Designing a minibinder for a rhodanese-like domain-containing protein from Photobacterium

Target sequence: MMKHLLILIVMASTQVNASWFSQDYVHGVSQEKVEILSEALKRGDVLFIDTREPGEYLESRIPTAVNIPLRDVGSINIEEMRSYKYVVPYCLKDFRGFETAKILQSKGLTNVVLMEPAGFNGWRLLKMPIEK

Starting binder: NIDDKTELVLRFIVDGDIKDKEDKYKVMDNIRNLAKEKGIEKELFKLDDSADDFGGDIEAFKEKHKDILEENKEVFEEINKKVAEFLSQ

Computed backbone of the complex, before any changes:
Amino acid sequence: MMKHLLILIVMASTQVNASWFSQDYVHGVSQEKVEILSEALKRGDVLFIDTREPGEYLESRIPTAVNIPLRDVGSINIEEMRSYKYVVPYCLKDFRGFETAKILQSKGLTNVVLMEPAGFNGWRLLKMPIEK
Amino acid sequence: NIDDKTELVLRFIVDGDIKDKEDKYKVMDNIRNLAKEKGIEKELFKLDDSADDFGGDIEAFKEKHKDILEENKEVFEEINKKVAEFLSQ
């Protein structure tokens, strides 16, 4: 009697709050602080994926980042990406990096995060190192 | 000219927040899917890329990008309307 009532109360509470936000993609995209990702980069624990166009990438980028424009993400092999602690798709600000994150998760990656503050803008705002 | 009906979506792009209503990523996903449906994803990305340069000044943002916004006025109005409907549910 008591165990079933407690289960119903918990489920009802989460169902009411989650009815607006219960979709998988809402759960699936975690964020990590740029400072933490910068430290992880020094250890080789991060794969940065620059989702911008090649011209933007060639001008400047996060150190070690690979360029995979959003249009190409659906066709890539993700198996080597599983070995990183973090896989971090990014663009200049938000939208392309987020779409790439969803695609990578749908392909089976579980170690995808977005940086906070967002994008190459967020990386530079905190004065992290860049490559030219 | 851009009217007030595009402001909700533009505020989200510029400010990154539609206060007290939604998870950021769910709103972003809705905006992006609608832009894709209407064939203006590239325009959305251009607007998003420049958003930080304006520090929340939506009027300066609208003026800087008025050609994009005027050329796609009906599409941005429809996206804004659909996002408003989504947020009201």

All structures and binding effects here are computed estimates that only experiments could confirm.

Should we worry that changing the binder's lysine 24 to arginine, aspartate 29 to glutamate and leucine 87 to methionine might wreck binding? Yes, it is predicted to be far worse than for the starting design, our baseline. In helix 2, Lys24 and Asp29 form salt bridges with the target's Asp94 and Lys102, while Leu87 only grazes its Trp20. The mutant keeps those charges yet finds no reliable pose, so side-chain shape may matter too.

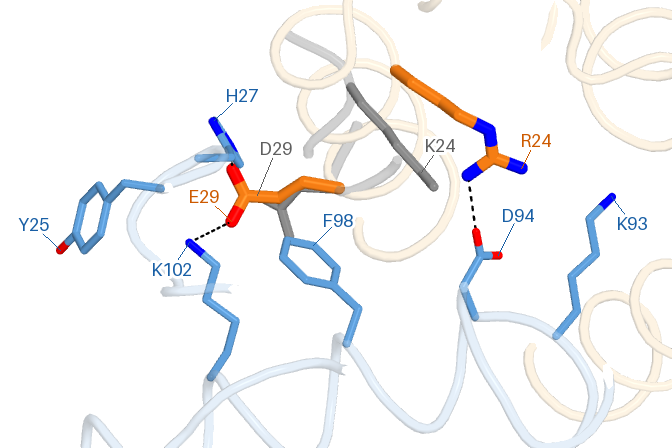
Lysine 24 to arginine and aspartate 29 to glutamate near target Asp94 and Lys102, with old side chains gray, new ones orange and target residues blue. Only one of the repeated predictions is pictured each time, with dashes for its possible hydrogen bonds; the text goes by what most predictions agree on, which may be fewer bonds.

After aspartate 29 to alanine and lysine 82 to glutamate, does the binder hold the target more or less avidly? Far less, the prediction says, with no dependable pose. Alanine cannot pair with the target's Lys102, which may contribute; the binder's Lys82 has no steady contact to lose.

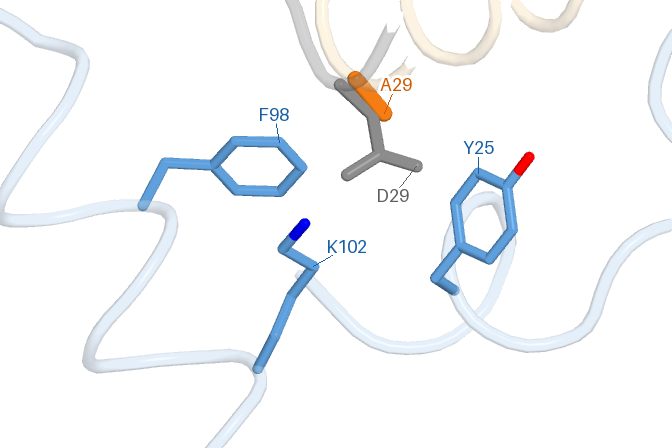
Aspartate 29 to alanine, overlaid near target Tyr25, Phe98 and Lys102.

Rank glutamate 22 to methionine, aspartate 23 to lysine and glutamine 89 to methionine against the baseline: which binds more strongly? The baseline, by a wide predicted margin. Its Asp23 rests on the target's Phe21, Glu22 brushes that ring, and Gln89 has no steady partner. Removing neighboring negative charges may disturb helix 2, but these contacts hardly explain why no convincing pose remains.

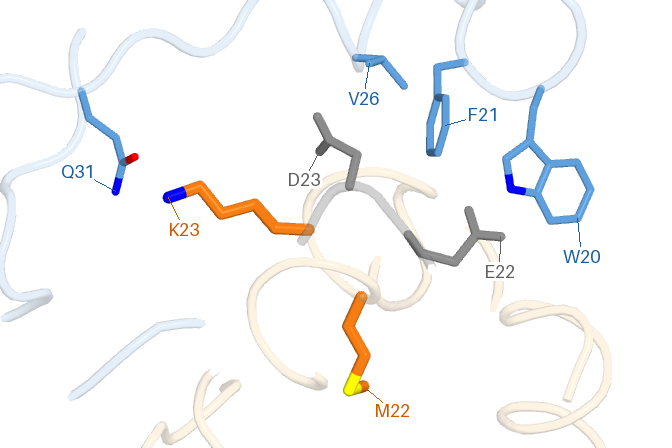
Glutamate 22 to methionine and aspartate 23 to lysine, overlaid near target Trp20 and Phe21.

Might tyrosine 25 to leucine, aspartate 49 to tyrosine and alanine 51 to tryptophan spoil binding? Yes, it is predicted to worsen sharply, leaving no trustworthy pose. The binder's Tyr25 lies against the target's Val29, Phe98 and Leu114 and hydrogen-bonds to Gln31, a bond leucine's side chain cannot make. In helix 3, tyrosine forfeits Asp49's salt bridge to target Arg96, and tryptophan may crowd target Lys93, where Ala51 sits.

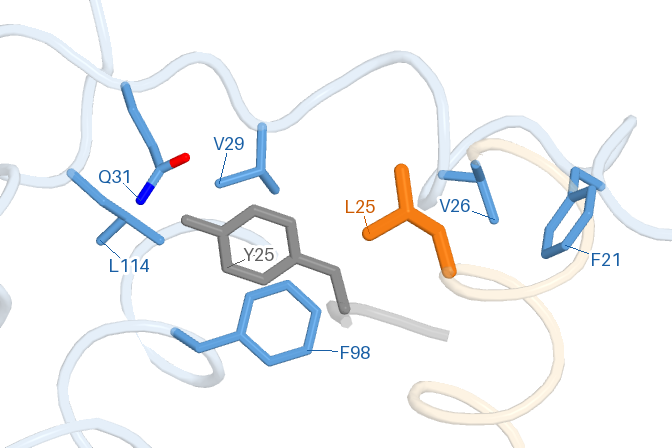
Tyrosine 25 to leucine, overlaid near target Val29, Gln31, Phe98 and Leu114.

With aspartate 48 to glycine, aspartate 52 to alanine and phenylalanine 86 to tyrosine, is binding tighter or looser? Much looser, by prediction, and the placement becomes uncertain. The binder's Asp48 hydrogen-bonds to the backbone of target Asp94 and Phe95, and its Asp52 pairs with target Lys93 and bonds to Asn121. Neither replacement has a polar side chain, a likelier cause than the change at Phe86, which only skims target Trp20.

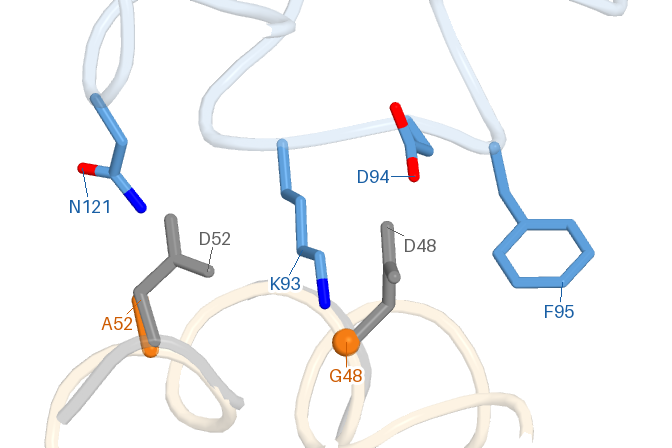
Aspartate 48 to glycine and aspartate 52 to alanine, overlaid near target Lys93, Asp94, Phe95 and Asn121.

Which binds more strongly, the baseline or a mutant with arginine 11 to lysine and phenylalanine 54 to glutamate? The mutant is predicted to, and it becomes the baseline. Neither position steadily touches the target before or after, and the binder's Ile13 and Ala51 even lose their contacts with target Lys93. The interface does not explain this gain.

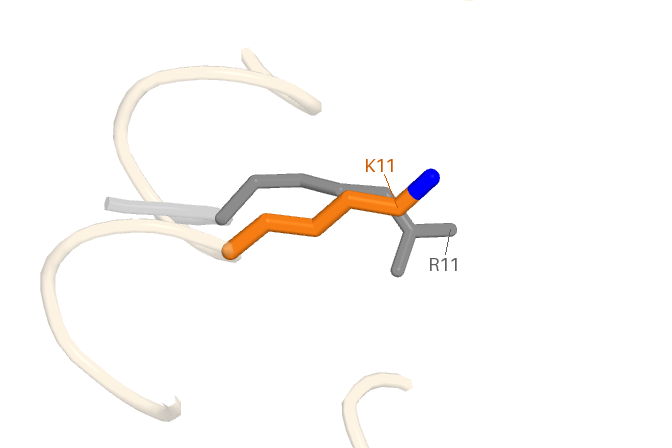
Arginine 11 to lysine, with no target residue close enough to draw.

Is there reason to fear arginine 32 to glutamate and aspartate 49 to glutamate? Yes, predicted binding falls steeply, and no credible pose emerges. The binder's Arg32 lies on target Phe95 and pairs with Glu99, which a glutamate would probably repel. At position 49, the longer acid may fit poorly between the target's Arg96 and Glu56.

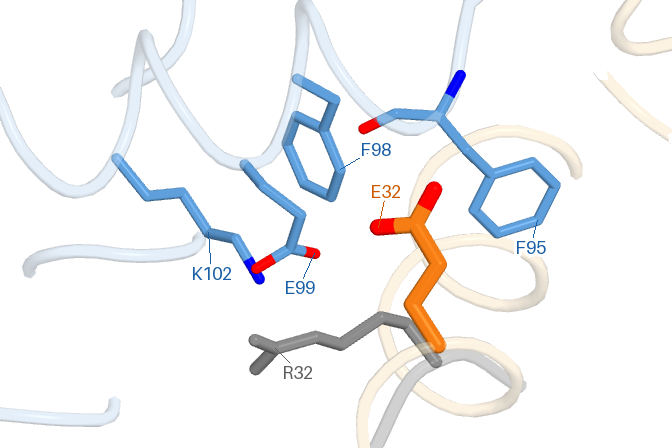
Arginine 32 to glutamate, overlaid near target Phe95, Glu99 and Lys102.

After lysine 21 to serine, asparagine 30 to serine and isoleucine 31 to leucine, is the target bound more or less avidly? Far less, in the model. The binder's Lys21 hydrogen-bonds to target Gln31, which the short serine scarcely reaches. Leu31 still meets target Phe95 and position 30 has no steady partner either way, but the binder shifts, taking its Tyr25 off target Val29.

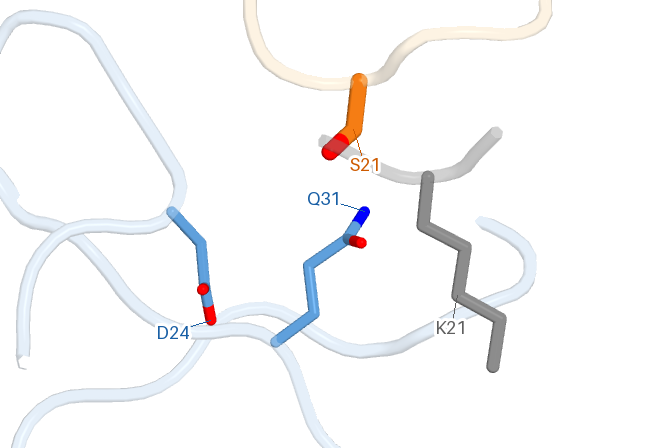
Lysine 21 to serine beside target Asp24 and Gln31.

How does glutamate 22 to aspartate with aspartate 52 to lysine rank against the baseline? The baseline is predicted to bind far more strongly. The shorter Asp22 loses a hydrogen bond to target His27, while Lys52 gives up the links to target Lys93 and Asn121. The pose moves, plausibly because one lysine repels the other.

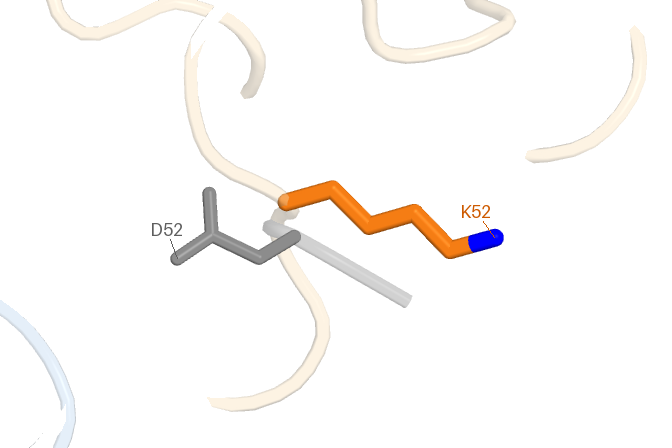
Aspartate 52 to lysine, with no target residue near enough to show.

Could aspartate 48 to isoleucine and aspartate 49 to asparagine damage binding? Yes, severely, according to the prediction, which settles on no firm pose. Isoleucine's side chain cannot hydrogen-bond to the target's loop backbone, and asparagine lacks the charge to pair with target Arg96. Either loss could matter.

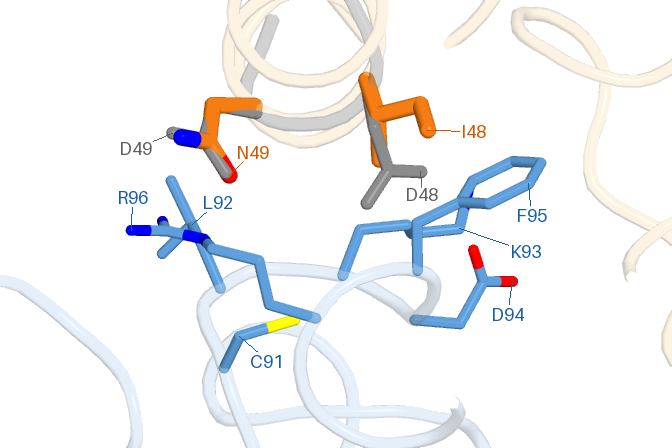
Aspartate 48 to isoleucine and aspartate 49 to asparagine, overlaid near target Asp94, Phe95 and Arg96.

Do aspartate 15 to tryptophan, isoleucine 31 to threonine and aspartate 48 to glutamate tighten or loosen the grip? They are predicted to loosen it greatly, and the binder moves. Its Trp15 only brushes target Lys93, and Thr31 leaves target Phe95. Glu48 touches that ring but loses the backbone hydrogen bonds, suggesting that the right charge needs the right reach.

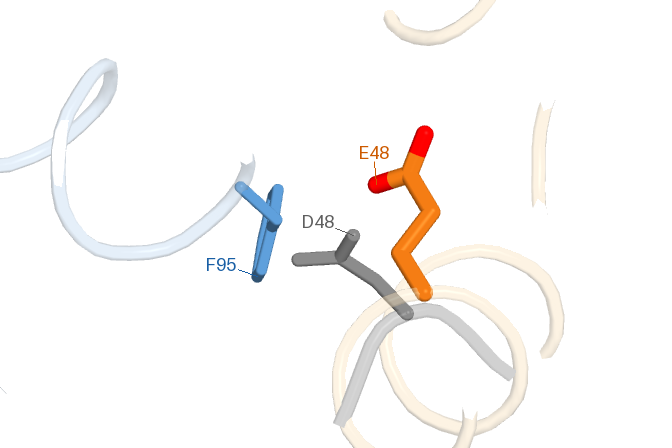
Aspartate 48 to glutamate beside target Phe95.

Set aspartate 29 to asparagine, leucine 44 to isoleucine and phenylalanine 45 to leucine against the baseline: which is stronger? The baseline, by a large computed margin. The binder's Asn29 trades the salt bridge with target Lys102 for hydrogen bonds to that lysine and the Gln23 backbone, while Ile44 stays on target Phe95. Leu45 keeps target Arg96 but loses Leu70 and Phe95, so it may be too small.

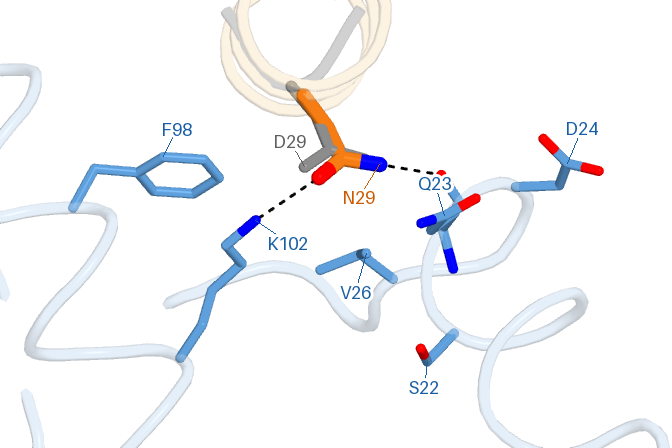
Aspartate 29 to asparagine near target Gln23, Phe98 and Lys102.

Should lysine 24 to glutamate and aspartate 48 to asparagine worry us? Yes, modelled binding is much weaker. The binder's Glu24 now faces target Asp94 with a like charge in place of a salt bridge. Asn48, despite its aspartate-like shape, loses the backbone hydrogen bonds, and in the shifted pose the binder's Asp52 parts from target Lys93.

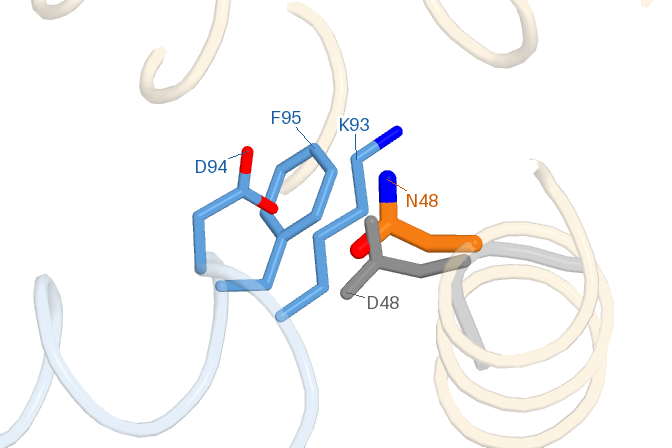
Aspartate 48 to asparagine near target Lys93, Asp94 and Phe95.

After phenylalanine 45 to methionine and aspartate 48 to lysine, is binding more or less avid? Far less, by prediction, with no well-defined pose. Methionine removes the flat ring lying against the target's Leu70, Phe95 and Arg96. Lysine puts a positive charge near target Lys93 and cannot accept hydrogen bonds from the loop backbone as aspartate can.

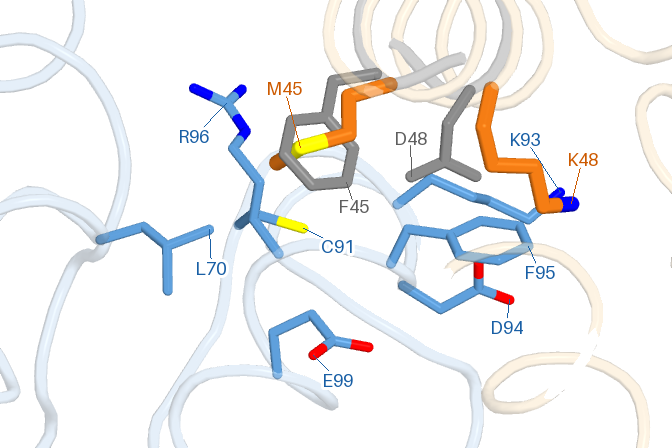
Phenylalanine 45 to methionine and aspartate 48 to lysine, overlaid near target Leu70, Lys93, Phe95 and Arg96.

Which ranks higher, the baseline or phenylalanine 45 to glutamate with aspartate 49 to serine? The baseline is expected to bind far better, and the mutant cannot be placed reliably. Glutamate brings charge to the greasy surface of target Leu70 and Phe95, probably at a cost, while serine cannot form the salt bridge with target Arg96.

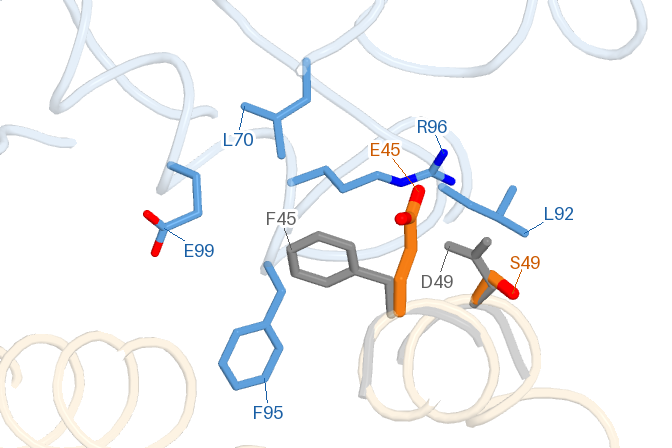
Phenylalanine 45 to glutamate and aspartate 49 to serine, overlaid near target Leu70, Phe95 and Arg96.

Might glycine 16 to aspartate, asparagine 30 to serine and arginine 32 to methionine wreck binding? No, they are predicted to enhance it, and this mutant becomes the baseline. Positions 16 and 30 still make no steady contact. Met32 rests against target Glu99, giving up arginine's salt bridge and its contact with Phe95, but the binder's Lys36 and Phe12 take over those roles. A neutral residue at 32 also removes a positive charge near target Lys102, though no single substitution can be credited.

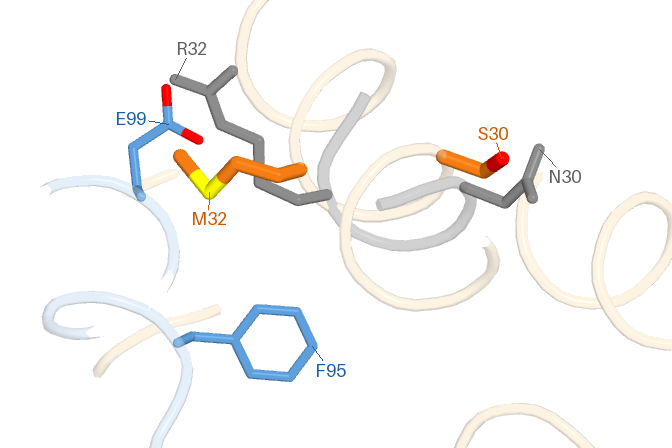
Arginine 32 to methionine and asparagine 30 to serine, with target Phe95 and Glu99.

With aspartate 29 to alanine, isoleucine 31 to leucine and lysine 82 to glutamate, does the binder hold on more or less avidly? Less avidly, the model suggests. Its Ala29 keeps target Phe98 but loses Val26 and the Lys102 salt bridge. Leu31 remains on target Phe95 and Glu82 reaches target Trp20, which apparently does not compensate.

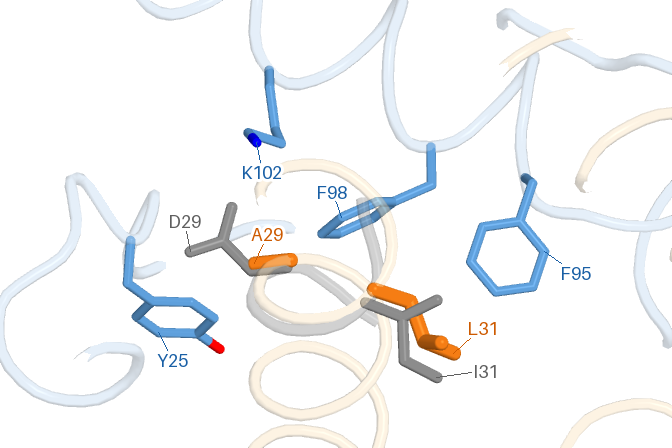
Aspartate 29 to alanine and isoleucine 31 to leucine near target Phe95, Phe98 and Lys102.

Rank lysine 26 to tyrosine and phenylalanine 45 to tyrosine against the baseline: which binds more strongly? The baseline has the stronger predicted binding. The binder's Tyr45 keeps phenylalanine's partners, while position 26 moves from target His27 to Trp20. Elsewhere, the binder's Lys24 loses its salt bridge to target Asp94 and its Asp16 nears that acid, which may explain the decline.

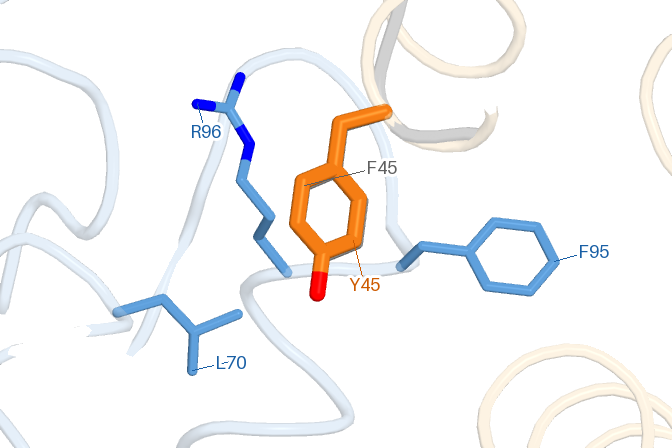
Phenylalanine 45 to tyrosine against target Leu70, Phe95 and Arg96.

The best design overall, predicted to bind better than the start, carries arginine 11 to lysine, glycine 16 to aspartate, asparagine 30 to serine, arginine 32 to methionine and phenylalanine 54 to glutamate.

Final binder: NIDDKTELVLKFIVDDDIKDKEDKYKVMDSIMNLAKEKGIEKELFKLDDSADDEGGDIEAFKEKHKDILEENKEVFEEINKKVAEFLSQ

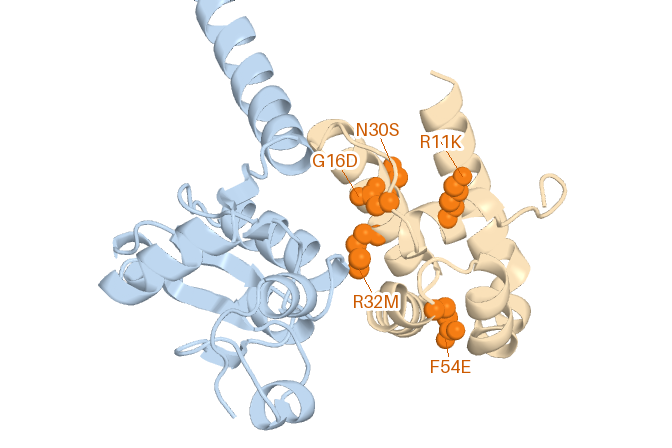
The final complex, target pale blue and binder pale orange, with changed side chains as orange spheres.

So what does this target want? The predictions favor a hydrophobic cradle for its Phe95, built from the binder's Phe12, Met28, Ile31, Leu44 and Phe45, with the binder's Tyr25 covering the patch around target Phe98 and bonding to Gln31. Around these they favor short acids: binder Asp48 at the backbone of target Asp94 and Phe95, Asp49 at Arg96, Asp52 at Lys93 and Asp29 at Lys102. The binder's Lys24 and Lys36 answer the target's Asp94 and Glu99, and position 32 can be neutral.

The predictions disfavor reversing these charges, placing an acid at 32, removing the rings at 25 and 45, and even mild replacements for Asp48 or Asp49. Since every mutant combines substitutions, each preference remains an inference.